The target is a flavodoxin-like domain-containing protein.

Target sequence: MVQNGNDLKDRLPEKTLLVVFSYHHMNTEKVAKVFANVLDAQVKTPRQVNPGELGDYDLIGFGSGIDSGRHYKELLDFADALPRVAGKKAFIFSTSAIVGADKVWKDHSALREKLQAKGYVIVDEFACKGYNTNSFLKYIGGMNKGRPNAEDLKQAEEFALGLKQKLKEM

Starting binder sequence: SNHAELSEEDLQEILNILDGADEEDGTDYLARVFSRMGFDTSSSSVRAALSSLFSSVKRKIKAGDTDDAKEDLRIMRMALAQ

Computed backbone of the complex, before any changes:
């Protein structure tokens, strides 16, 4: 009888990297810390990542705040500079002044397109509200003060647990 | 009348008017737009925010970033509604 390690994926630890850019109030970094705890992930800014190390990771999460309907330029430029991959798994996340299913889909579209052009498979996406004092908002005390809140971070945790389960079933 | 949301047509009309306006007229127009939607635009803090909104939108119109300019208007509406 041949002993066979047919469950190679199940026996190898999944390595996860989160590439995160936070501008003000550490909104996206707060969400990323929840993801990192659930996924046992390393968290790096775009500037901290060497492109050659990306091959070491089974899953890469990409996240920033939303500025003018898209992720911040620092993250978008990082995505443009990525080497091509053969179906590496990724997920996208954001914090924003405004969230809603259609808005989030549009907000993520630039990053999604860049990652897919590099050969990534986007397995899921997350967004929640974040405190924003950019531009004209500062004069009226900002928008979404206190966000991400405990409920937002609970939803982030549930998302990451669901993602972990989804990846085991792939 | 009182509008719950800004349609794409509303947003484009606002941009067309602001494109031809100076700061005083543009800020006053924006104050009227949001007041007609039911928001109180009389406070000095809201008036400062509207002047800053005008500057942001005008800069984006001049740069050809019309989608970004529309997003500014949507964000201001949502902020006033909070």
């Amino acid at each position: 009888m041949v002993q066979n390690g047919n469950d190679l994926k199940d026996r190898l630890p999944e390595k996860t990297l989160l590439v995160v850019f936070s501008y003000h109030h550490m909104n996206t970094e707060k969400v990323a810390k929840v993801f990192a705890n659930v996924l046992d992930a390393q968290v790096k800014t775009p500037r901290q990542v060497n492109p050659g190390e990306l091959g070491d990771y089974d899953l890469i999460g990409f996240g920033s705040g939303i500025d003018s309907g898209r992720h911040y330029k620092e993250l978008l430029d990082f995505a443009d500079a990525l080497p091509r991959v053969a179906g590496k798994k990724a997920f996208i996340f954001s914090t924003s002044a405004i969230v809603g299913a259609d808005k989030v889909w549009k907000d993520h579209s630039a990053l999604r397109e860049k990652l897919q052009a590099k050969g990534y498979v986007i397995v899921d996406e997350f967004a929640c509200k974040g405190y924003n004092t950019n531009s004209f908002l500062k004069y009226i005390g900002g928008m979404n003060k206190g966000r991400p809140n405990a409920e937002d971070l609970k939803q982030a945790e549930e998302f990451a647990l669901g993602l972990k389960q989804k990846l085991k079933e792939m | 009348s009182n509008h719950a949301e800004l349609s794409e047509e509303d947003l484009q009309e606002i941009l067309n008017i602001l494109d031809g306006a100076d700061e005083e007229d543009g800020t006053d127009y924006l104050a009227r737009v949001f007041s007609r939607m039911g928001f109180d635009t009389s406070s000095s803090s809201v008036r400062a925010a509207l002047s800053s909104l005008f500057s942001s939108v005008k800069r984006k119109i001049k740069a050809g970033d019309t989608d970004d300019a529309k997003e500014d208007l949507r964000i201001m509406r949502m902020a006033l509604a909070q």

Every structure and every effect on binding described here is an estimate from a structure prediction model, not a measurement.

The first design makes the substitution A79Y in helix 4 of the binder, where the alanine rests against the target's M143. Predicted affinity decreases sharply, and the model no longer places the binder with confidence. Tyrosine probably needs more room than this site offers. The starting sequence remains the baseline.

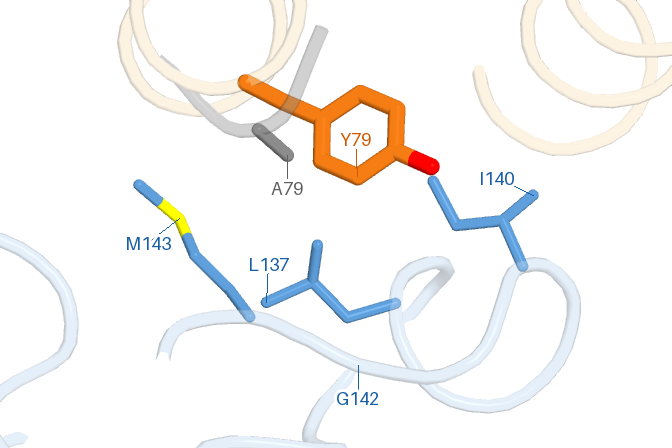
A79Y beside the target's L137, I140, G142 and M143, with the old side chain gray, the new one orange and target residues blue. Each close-up shows one of several predicted models, with close polar atoms joined by dashes; the description keeps to bonds found in a majority of the models.

The next design combines L53V and Q82Y. L53, in helix 3, packs against the target's F136, while the C-terminal Q82 lies on the target's M143 and hydrogen-bonds to the backbone of G142 and N144. By the model, this design is far less likely to bind, and it has no reliable pose. Valine may be too short to reach F136, and tyrosine lacks glutamine's amide, but either change could be responsible.

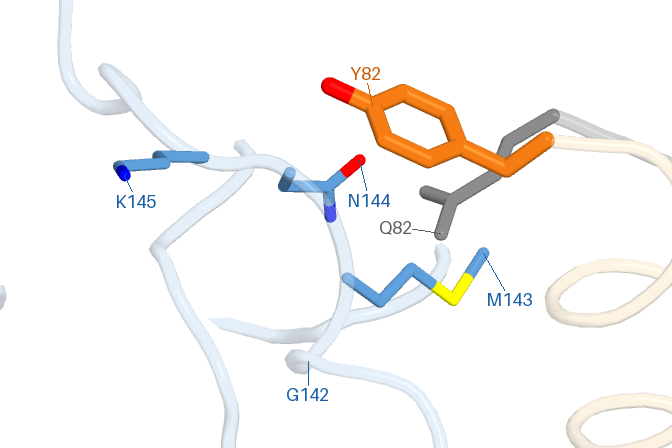
Q82Y with the target's G142, M143, N144 and K145.

D22S, in a loop, and D67E, in helix 4, replace aspartates that have no lasting contact with the target. The modelled interaction gets stronger. Neither new residue engages the target, and the binder's I75 loses its contact with the target's I98, so the contacts do not explain the gain. Glutamate generally suits a helix better than aspartate, which might help. Both substitutions enter the baseline.

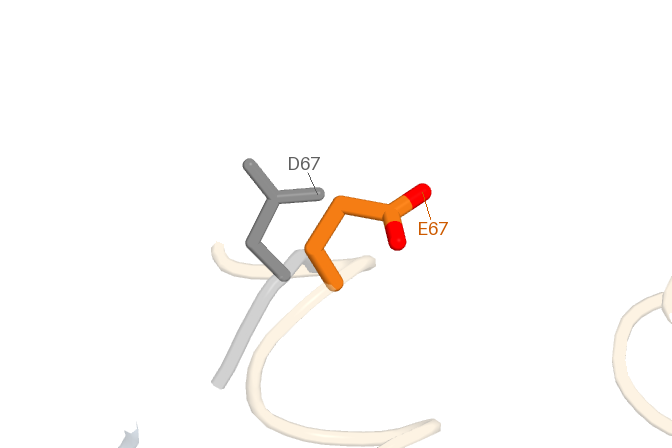
D67E, with no target residue near enough to draw.

A49V and L80I alter the margins of the interface. A49, in helix 3, grazes the target's F136, Y139 and I140, and L80, in helix 4, just reaches I140. Predicted affinity falls steeply, and the binder's position becomes uncertain. Both new side chains branch close to the backbone, which helices tolerate less well, and valine may also crowd the target.

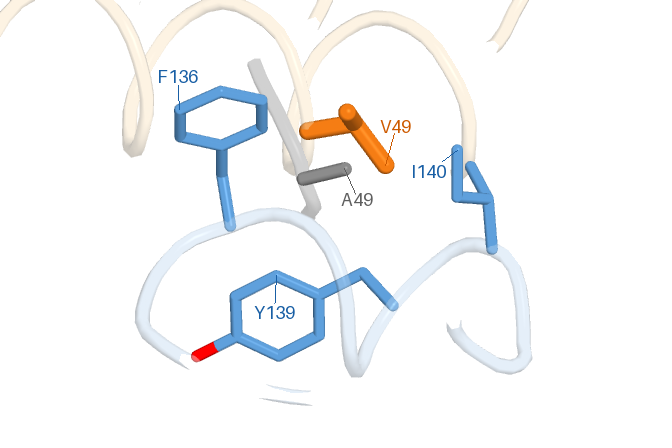
A49V with the target's F136, Y139 and I140.

Another design pairs S52Q with Q82W. S52, in helix 3, sits against the target's F136 and Y139, and Q82 holds the backbone of the target's G142 while touching M143. The modelled interaction becomes much weaker, with no dependable pose. Glutamine may not fit where serine meets the aromatic rings, and tryptophan may be unable to reproduce the terminal hydrogen bond.

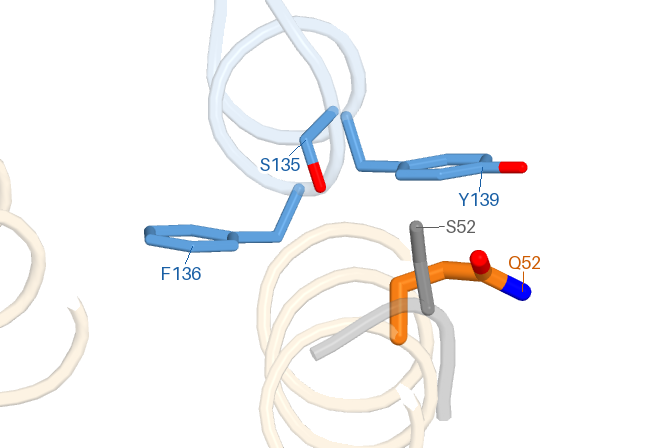
S52Q with the target's S135, F136 and Y139.

L53V is next combined with A79V. L53 packs on the target's F136, and in this baseline A79 lightly touches the target's L137, I140 and M143. The model finds binding far less likely and cannot settle on an arrangement. Shortening one side chain while widening another could spoil a close hydrophobic fit, although their effects cannot be separated.

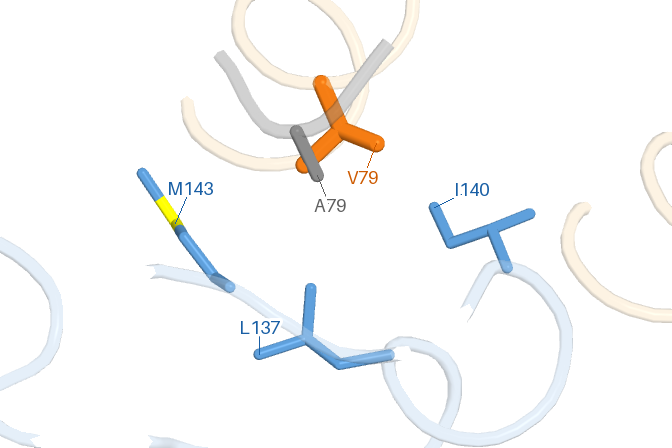
A79V with the target's L137, I140 and M143.

A48E and A79R introduce charges. A48, in helix 3, lies against the target's Y139, and A79 faces the target's L137, I140 and M143. There is a large decrease in predicted affinity, and no trustworthy pose emerges. A plausible cause is the cost of putting long, charged side chains against a largely nonpolar surface.

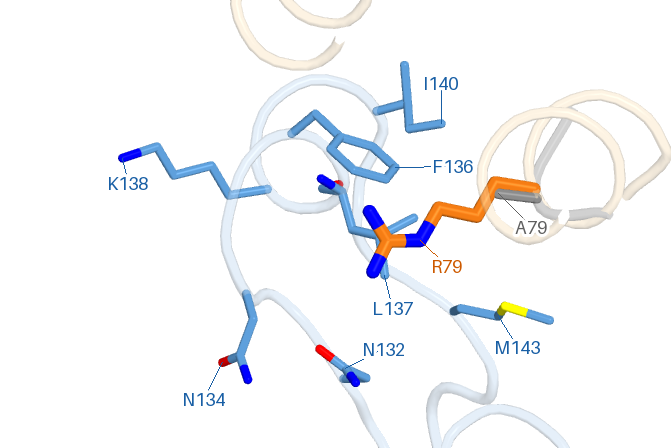
A79R, overlaid on the baseline's pose, with the target's N132, N134, F136, L137, K138, I140 and M143.

The following design joins H3L to A79Y. H3, in the N-terminal loop, makes no regular contact with the target, while A79 still skims the target's L137, I140 and M143. The modelled interaction is much weaker, and the binder's placement is unresolved. Since A79Y alone has the same effect on the starting sequence, the tyrosine is the likelier cause.

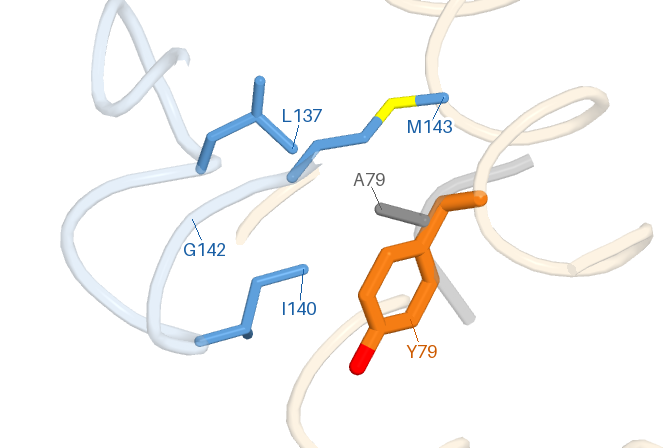
A79Y with the target's L137, I140, G142 and M143.

R74I changes a helix 4 arginine that has no persistent target contact. Predicted affinity increases greatly. The isoleucine only brushes the target's I98, but the neighboring binder residue I75 regains its packing on I98, and the binder's S52 forms a hydrogen bond to the backbone of the target's F136. Replacing a flexible, charged side chain with a nonpolar one may let helix 4 settle more comfortably beside I98. This gain belongs to a single substitution, which joins the baseline.

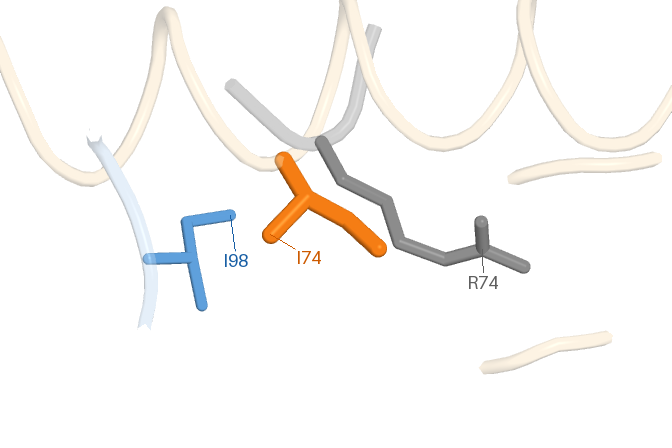
R74I with the target's I98.

D65R and M78A come next. D65 is a loop residue with no stable target contact, and M78, in helix 4, packs against the target's I98 and M143. By the model, the design is more likely to bind. A78 keeps the contact with I98 but not with M143, the binder's I75 loses I98 again, and R65 lies near the target's R70, a like charge. These contacts do not account for the improvement, though alanine's small size and preference for helices may contribute. Both substitutions are carried forward, with neither individually credited.

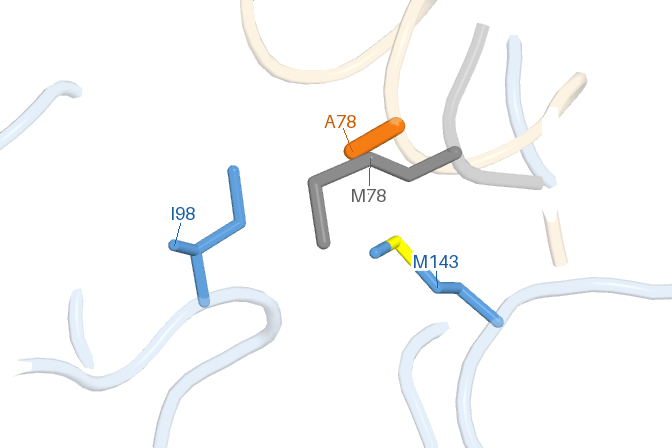
M78A with the target's I98 and M143.

The next pair is D68N and L80Y, both in helix 4. D68 touches the target's S68 and forms a salt bridge with its R70, whereas L80 now makes no consistent target contact. Predicted affinity drops heavily, and the model loses confidence in the pose. Asparagine keeps aspartate's shape but lacks the charge needed for the salt bridge. That is an attractive explanation, but the tyrosine could also disturb the binder's own packing.

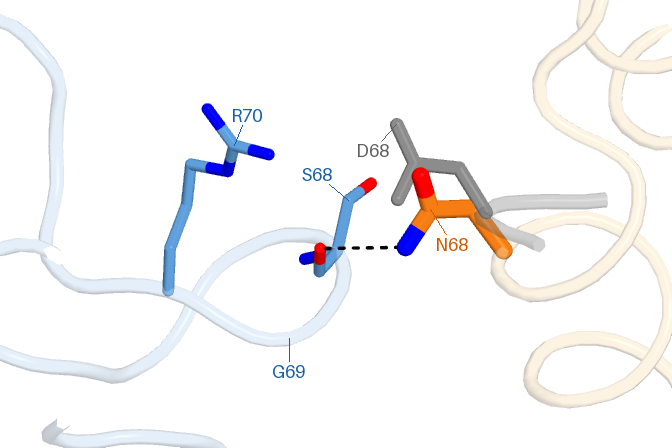
D68N with the target's S68, G69 and R70.

R65S and A78Y revisit the loop arginine near the target's R70 and the helix 4 alanine on the target's I98. The modelled interaction weakens greatly. S65 makes no lasting target contact, and Y78 still packs on I98. Elsewhere, the binder's K60 loses its hydrogen bond to the target's S68, and the binder's M76 loses contact with the target's I140. Losing a like-charge pairing should do little harm, so the suspicion is that tyrosine, bulkier and stiffer than methionine or alanine, shifts the binder.

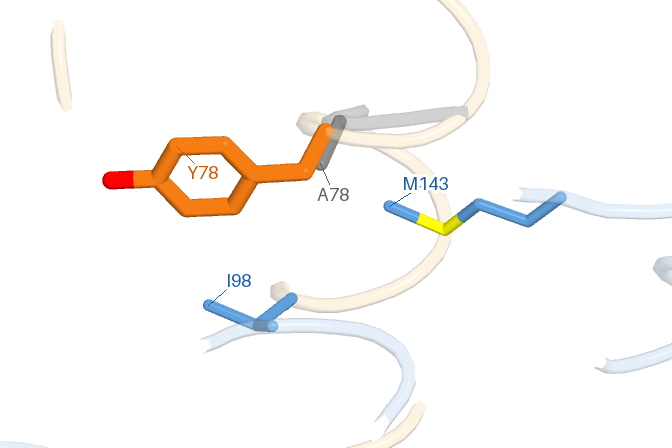
A78Y with the target's I98 and M143.

S45M and M76W both enlarge side chains. S45, in helix 3, is in slight contact with the target's Y139 and I140, and M76, in helix 4, packs on the target's F136 and I140. The design is much less likely to bind, by the model. W76 keeps the same partners, M45 grazes only Y139, and the binder's A49 now packs on Y139. The contacts give no clear explanation, although a rigid tryptophan may fit this surface less well than a pliable methionine.

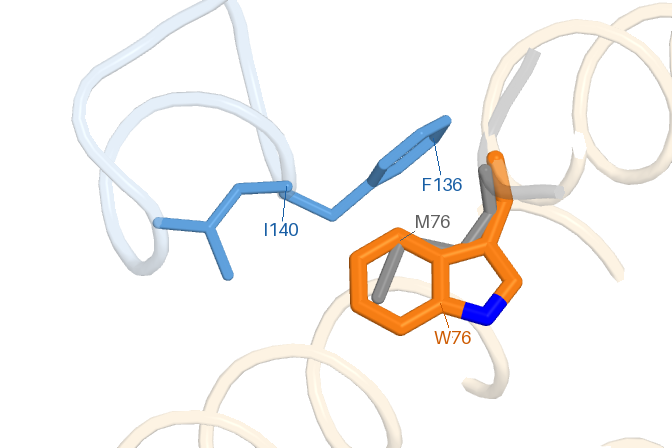
M76W with the target's F136 and I140.

I17V shortens a helix 1 side chain that does not engage the target. Predicted affinity is essentially unchanged. Valine makes no steady target contact either, and the binder seems to tolerate the missing carbon. The baseline keeps isoleucine.

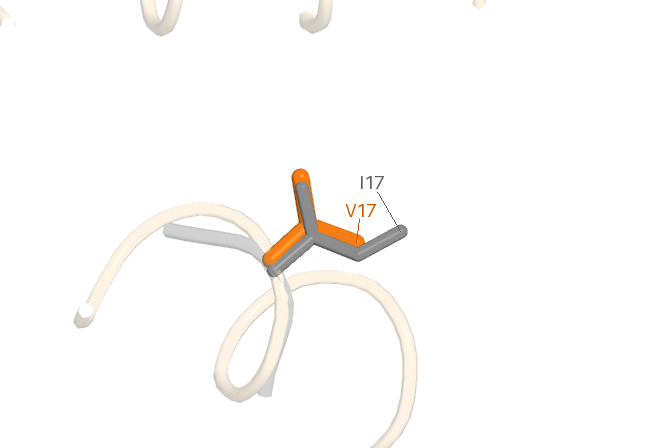
I17V, with no target residue within drawing range.

A4S, in the N-terminal loop, and I61L, in helix 3, also affect residues without regular target contacts. The modelled interaction stays about as strong as before. Neither replacement engages the target, and both are chemically modest, which probably explains the neutral result. Neither is kept.

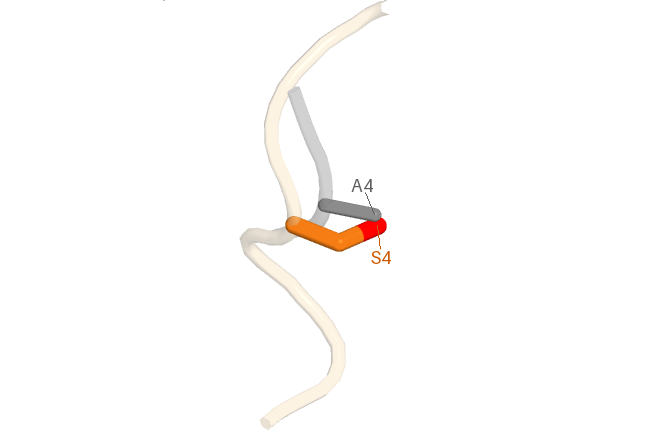
A4S, with no target residue close enough to show.

E71L replaces a helix 4 glutamate that forms a salt bridge with the target's K103 but also lies near the target's negatively charged D107. By the model, binding is about as likely as before. L71 packs on the target's S68, the binder's R65 gains a hydrogen bond to that serine, and the binder's I75 returns to the target's I98. The lost attraction may be balanced by these contacts and by relief of the repulsion. The baseline retains glutamate.

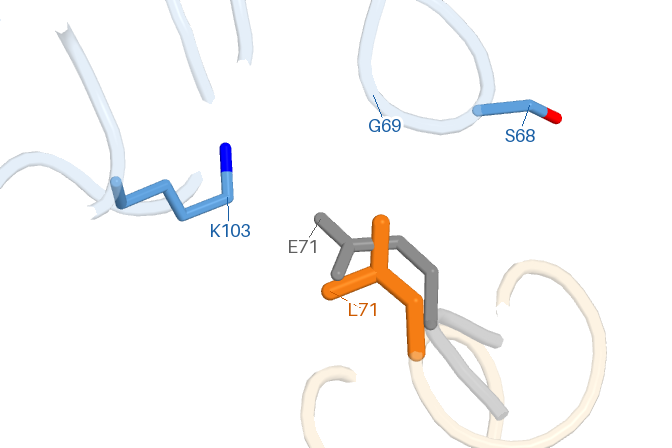
E71L with the target's S68, G69 and K103.

The best design overall carries D22S, D65R, D67E, R74I and M78A. Its modelled interface is confident, and its predicted affinity is far higher than that of the starting sequence.

Final binder sequence: SNHAELSEEDLQEILNILDGASEEDGTDYLARVFSRMGFDTSSSSVRAALSSLFSSVKRKIKAGRTEDAKEDLIIMRAALAQ

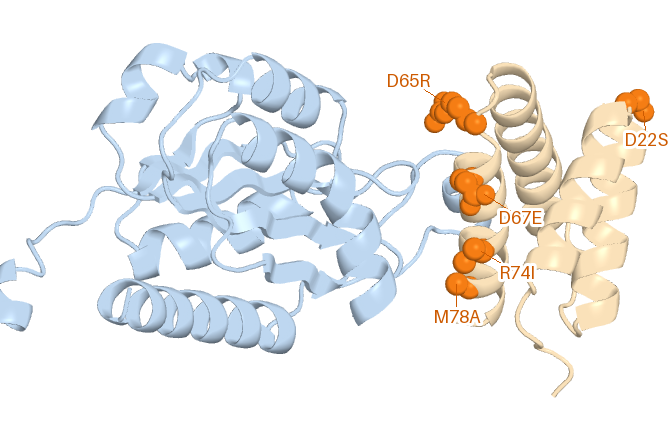
The final complex, with the target pale blue, the binder pale orange and the side chains that differ from the start as orange spheres.

For this target, the predictions favor a close, mostly nonpolar fit of binder helices 3 and 4 against the target's F136, L137, Y139, I140 and M143. The binder's L53, I75 and M76 supply medium-sized hydrophobic side chains around F136, supported by D72, while A48, S52 and A79 stay small. Beside the target's I98, the model favors isoleucine over arginine at binder position 74, and the best design has alanine at 78.

Polar contacts complete the predicted interface. The binder's K60 hydrogen-bonds to the target's S68, the acidic D68 pairs with the target's R70, and the amide of Q82 meets the backbone of the target's G142 and N144. These are worth preserving, though none is tested alone. The salt bridge from the binder's E71 to the target's K103 appears replaceable.

The clearest thing to avoid is tyrosine at binder position 79. From paired substitutions, the predictions also caution against larger side chains at 48, 49, 52 and 79, shortening L53, neutralizing D68, and aromatic rings at 76, 78 or 82.